Shaping a nanobody against a heavy-metal-associated domain

A threonine on a helix, with a lysine and an arginine close by, marks this site on the heavy-metal-associated domain-containing protein from a Chloroflexota bacterium. Beside the helix runs a strand that carries aspartates. All structures and outcomes here are computed predictions, with no binding measurement behind them.

The target sequence is: MATEITLEVPAVHCDSCVKTITRTLQALPTVVIADADPLTKLVRLEFEESAVSIGDIREALDEVGFSAED

The starting nanobody is: QVQLVESGGGSVQAGGSLRLSCAASGYISDFMAVGWFRQAPGKEREGVAALDLVFDTPYYADSVKGRFTVSLDNAKNTVYLQMNSLKPEDTALYYCAAASSYKRDKLRVENYDYWGQGTQVTVSA

Positions are numbered sequentially along each chain, without an antibody scheme. The nanobody's CDR1 and CDR2 loops meet the target's helix, from D15 to Q26, while CDR3 follows the target's strand around A34 to D37. Each variant is compared with the parent sequence, the best design up to that point.

What does S to T at position 29 of the binder do? It is predicted to be harmless, but brings no gain, and the parent sequence stays. This CDR1 residue makes a backbone hydrogen bond to the target's K19 either way, so the extra methyl group probably matters little.

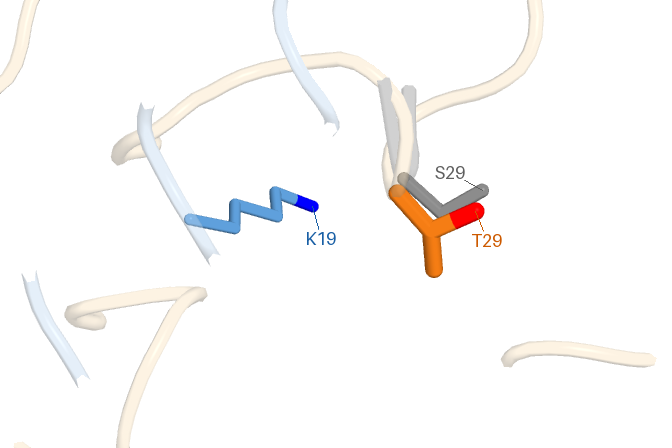
S to T at position 29 near the target's K19, with the old side chain gray, the new one orange and target residues blue. Each close-up shows one of several predicted models, with close polar atoms joined by dashes; some don't hold up in repeat predictions, and the text doesn't count them.

How about K to H at position 103 with D to E at position 105, both in CDR3? The modelled interface improves, and this variant becomes the parent sequence. Histidine replaces the lysine's packing and salt bridge at the target's D35 with a hydrogen bond, and the binder's S101 gains a hydrogen bond to the target's D37. Position 105 has no steady contact before or after, though its share cannot be separated.

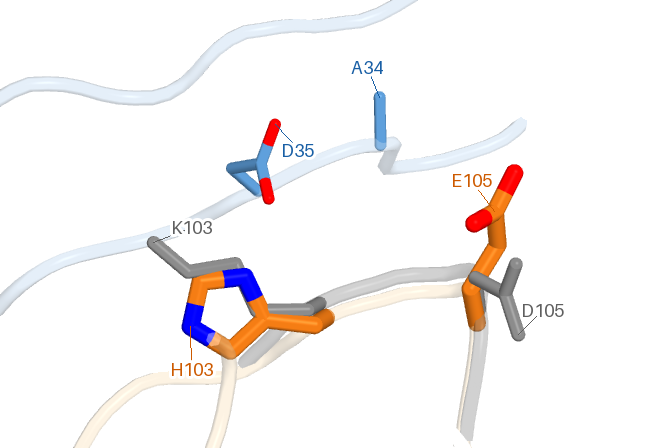
K to H at position 103 and D to E at position 105, with the target's A34 and D35.

What follows from F to Y at position 31 with S to Y at position 101? The modelled interaction gets much weaker, and both are dropped. Position 31 keeps its backbone hydrogen bond to the target's K19. Y101 still lies against the target's D37 but lacks the serine's hydrogen bond, and the binder's H103 loses its bond to D35.

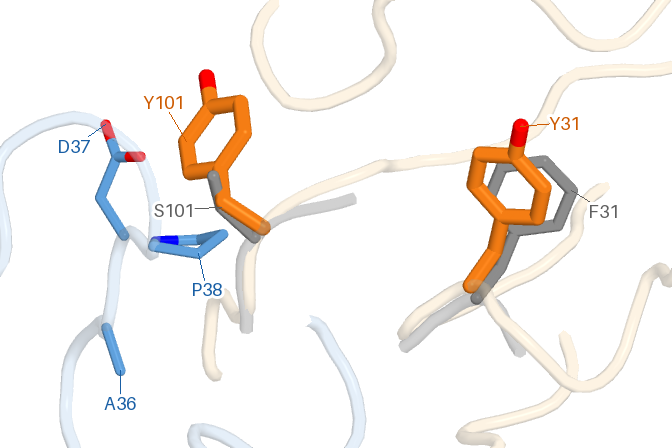
S to Y at position 101 and F to Y at position 31, with the target's A36, D37 and P38.

And if S to Y at position 101 comes with D to E at position 30? The modelled interface again deteriorates sharply. E30, like the aspartate, rests against the target's similarly charged D15, and the same CDR3 hydrogen bonds disappear. The shared tyrosine is the likely cause, perhaps crowding the loop, although it is never tested alone.

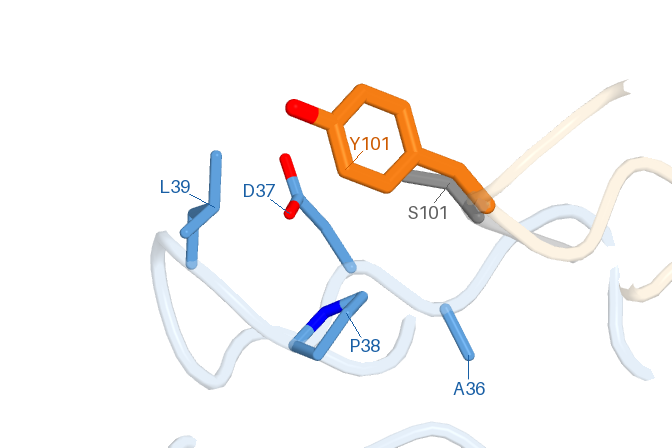
S to Y at position 101, with the target's A36, D37, P38 and L39.

What is the effect of Y to K at position 102? It is predicted to be very harmful. The tyrosine packs against the target's T22 and I33, bridging helix and strand, while its backbone bonds to that of A36. With lysine, no reliable binding pose emerges, suggesting that a flexible, charged chain cannot replace the ring.

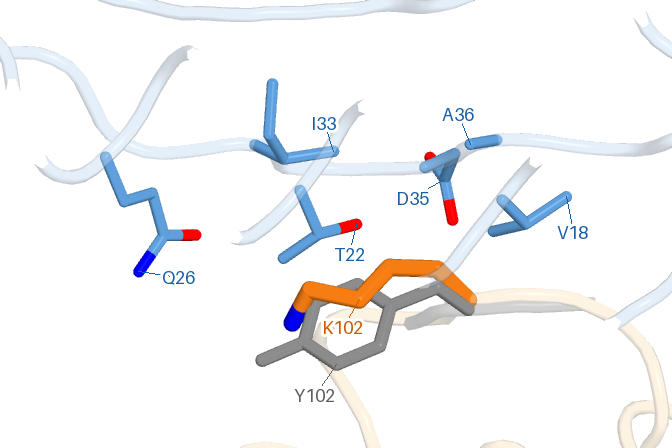
Y to K at position 102, with target residues including T22, I33 and A36.

How does S to R at position 101 fare with R to V at position 104? The modelled interaction weakens greatly. R101 gains a salt bridge to the target's D35, but the binder's H103 loses its bond there and D30 no longer packs on D15. V104 keeps the backbone bond to the target's A34 but cannot form the arginine's salt bridge to E46. Either change could be responsible.

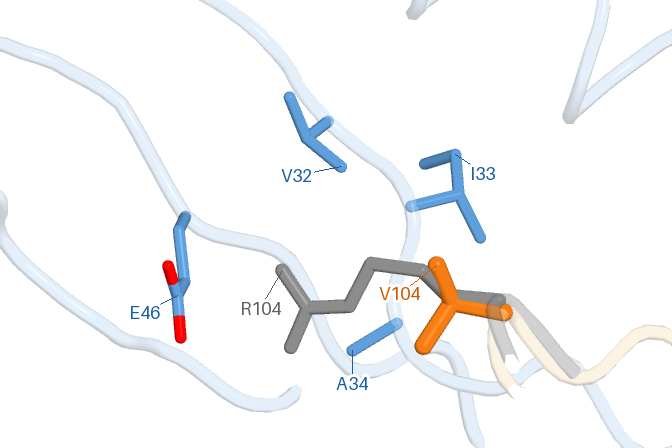
R to V at position 104, with the target's V32, I33, A34 and E46.

What about Y to V at position 102 with R to N at position 104? The pair is predicted to do substantial harm. Both backbone bonds to the target's strand survive, but V102 touches V18 in place of T22, and N104 shifts its packing to V32 and has no salt bridge to E46. Backbone pairing alone appears insufficient.

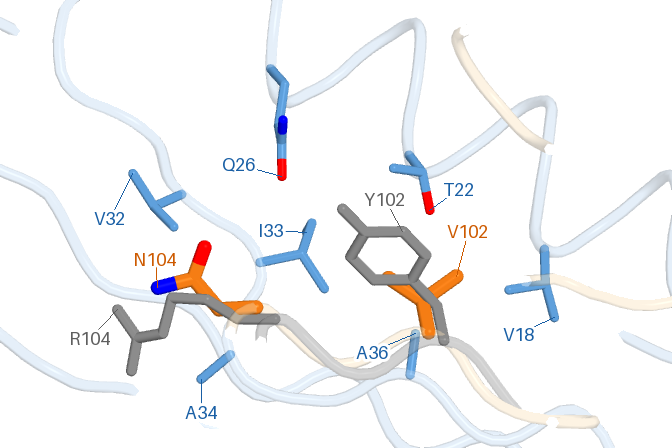
Y to V at position 102 and R to N at position 104, with target residues including V18, T22, V32 and I33.

What happens when S to T at position 29 joins S to V at position 100? The modelled interaction gets stronger, and both changes enter the parent sequence. T29 retains the backbone bond to the target's K19, and position 100 only grazes P38 before and after, so the contacts do not explain the gain. The threonine's earlier neutral showing points tentatively to the valine.

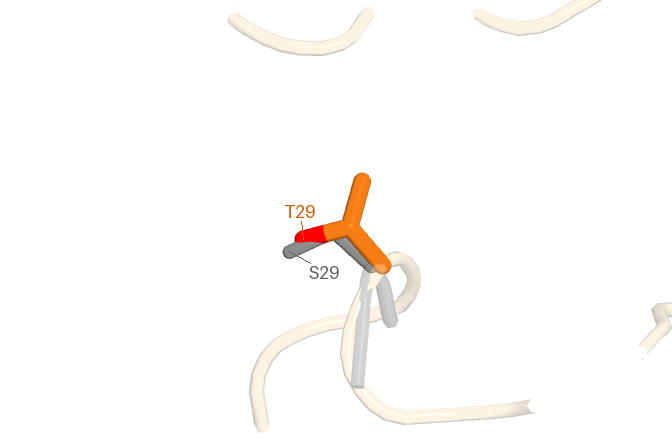
S to T at position 29, with no target residue close enough to be drawn.

Where does F to W at position 31 with V to Y at position 54 lead? The modelled interface deteriorates badly, leaving no dependable pose. In the parent sequence, F31 now only brushes the target's K19, whereas V54 in CDR2 nestles against K19, T22 and R23 and makes a backbone bond to R23. Either larger ring may be hard to accommodate.

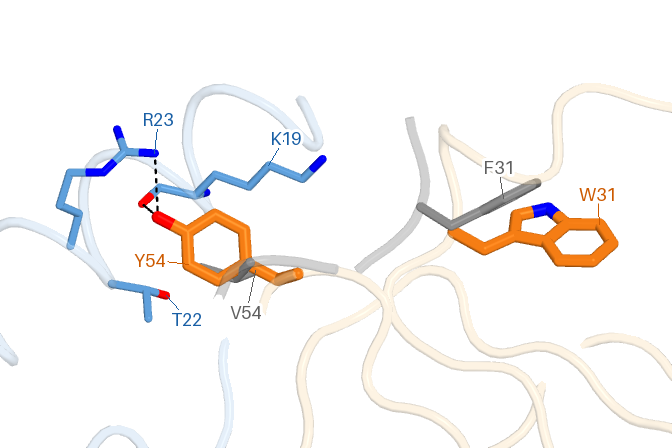
V to Y at position 54 and F to W at position 31, with the target's K19, T22 and R23.

What does F to L at position 55 do? This single CDR2 change makes the modelled interaction far weaker. Phenylalanine covers the target's T22, R23 and Q26, while leucine scarcely reaches Q26. The broad ring seems to supply more than hydrophobicity alone.

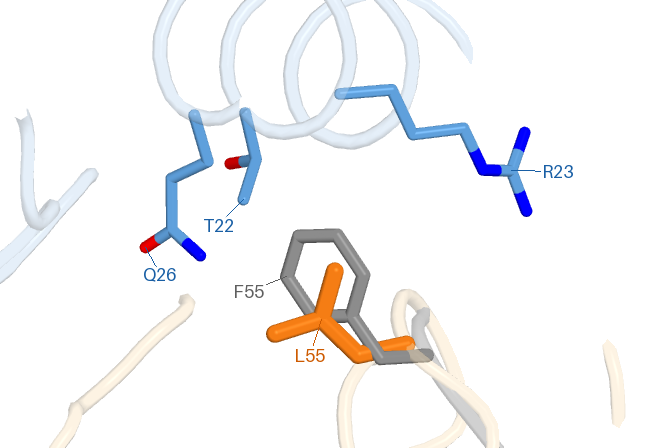
F to L at position 55, with the target's T22, R23 and Q26.

And S to A at position 101? It is predicted to be helpful, and alanine joins the parent sequence. It still packs against the target's D37 but gives up the serine's hydrogen bond. That bond therefore looks dispensable, and small size may matter more here, though the contacts do not show why alanine does better.

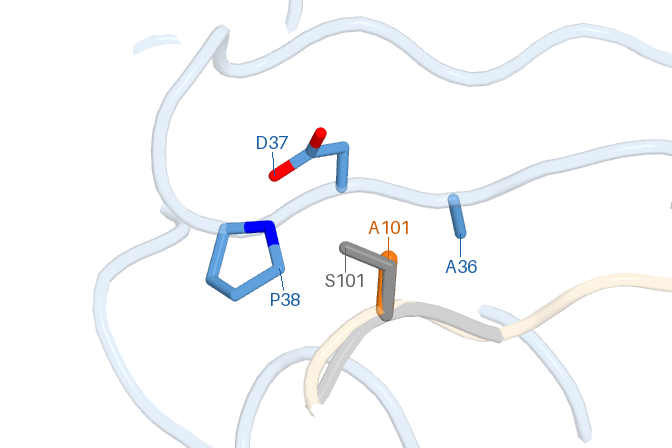
S to A at position 101, with the target's A36, D37 and P38.

What comes of M to A at position 32 with H to K at position 103? The modelled interface deteriorates markedly. Methionine lies across the target's D15, V18 and K19, where alanine makes no lasting contact. Lysine restores the salt bridge to D35, but the variant still fares poorly. The lost packing is a plausible cause, and the lysine may contribute.

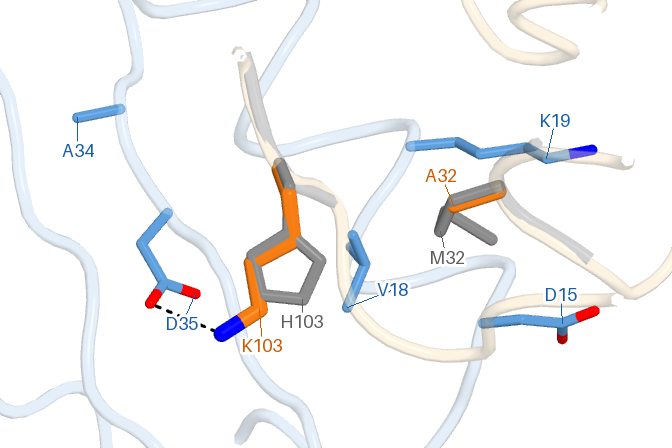
H to K at position 103 and M to A at position 32, with the target's D15, V18, K19, A34 and D35.

How does V to Y at position 54 combine with R to K at position 104? The prediction is strongly harmful, with no trustworthy pose. In the parent sequence, R104 packs on the target's V32 and A34 and pairs with E46. Lysine keeps the charge, and both variants with Y54 lack a clear pose, so suspicion falls on the tyrosine without clearing the lysine.

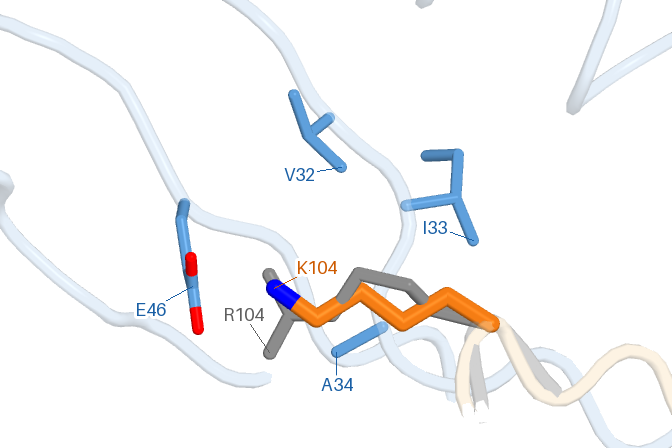
R to K at position 104, with the target's V32, I33, A34 and E46.

What about F to N at position 31 with V to I at position 54? The modelled interaction is about unchanged, so the parent sequence stays. N31 skims the target's K19 as phenylalanine does. I54 keeps the packing on K19, T22 and R23, though the backbone bond to R23 goes, as does the binder's D30 packing on D15. A similar branched side chain seems tolerated at position 54.

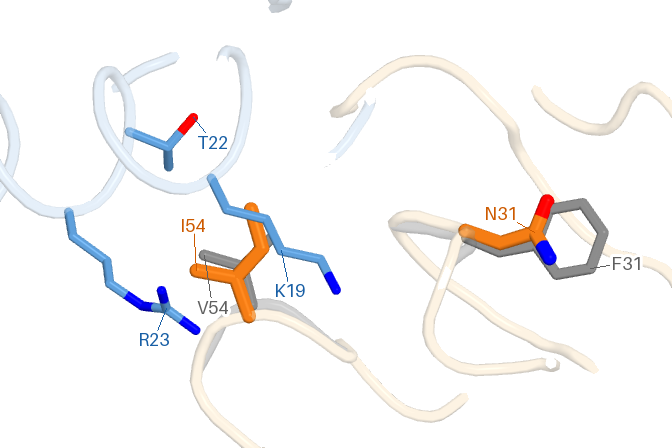
V to I at position 54 and F to N at position 31, with the target's K19, T22 and R23.

What do D to Y at position 30 and A to D at position 101 bring? The modelled interaction gets far weaker, and the pose becomes uncertain. Tyrosine removes a negative charge near the target's D15, but aspartate introduces one where alanine touches D37. Repulsion there is plausible, though the tyrosine's bulk could also matter.

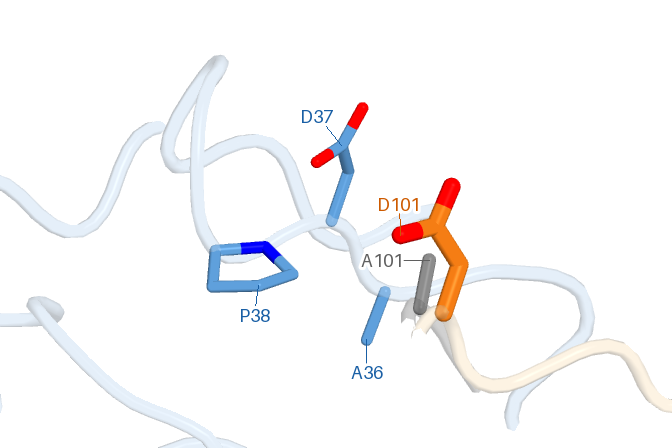
A to D at position 101, with the target's A36, D37 and P38.

How does M to L at position 32 fare with F to K at position 55? The modelled interface deteriorates severely. L32 keeps the target's V18 and K19 but misses D15. K55 hardly touches Q26 and brings a positive charge to a position that faces R23. The binder's V54 also loses its K19 packing and R23 bond, and D30 its D15 packing, suggesting a wider loosening along the helix.

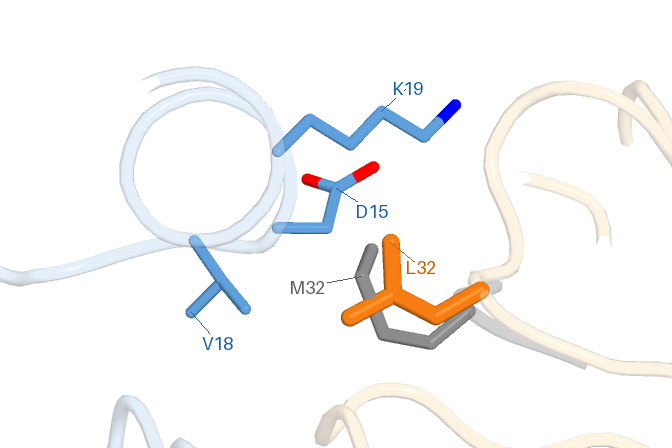
M to L at position 32, with the target's D15, V18 and K19.

The best design overall carries T29, V100, A101, H103 and E105. Its modelled interaction is much stronger than the starting design's, and its interface is predicted with confidence, with V100 now packing on the target's P38.

Its sequence is: QVQLVESGGGSVQAGGSLRLSCAASGYITDFMAVGWFRQAPGKEREGVAALDLVFDTPYYADSVKGRFTVSLDNAKNTVYLQMNSLKPEDTALYYCAAAVAYHREKLRVENYDYWGQGTQVTVSA

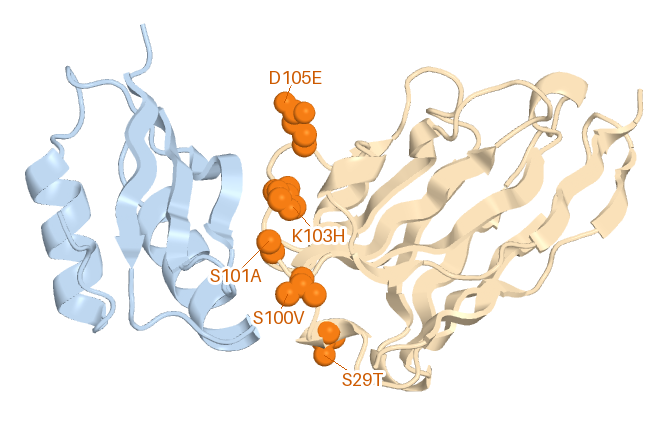
The final complex, with the target pale blue, the binder pale orange and side chains that differ from the start as orange spheres.

Against this target, the predictions favor aromatic rings at binder positions 55 and 102, flanking the target's T22; these have the clearest support from single changes. Along the helix they also favor methionine at 32 and a branched aliphatic residue at 54. Along the strand they favor a small, uncharged residue at 101, preferably alanine, and backbone pairing through 102 and 104. Valine at 100, histidine at 103 facing D35 and arginine at 104 reaching E46 are favored on evidence from combined changes only. The predictions argue against leucine or lysine at 55, lysine or valine at 102 and, less directly, tyrosine at 54 and bulk or charge at 101.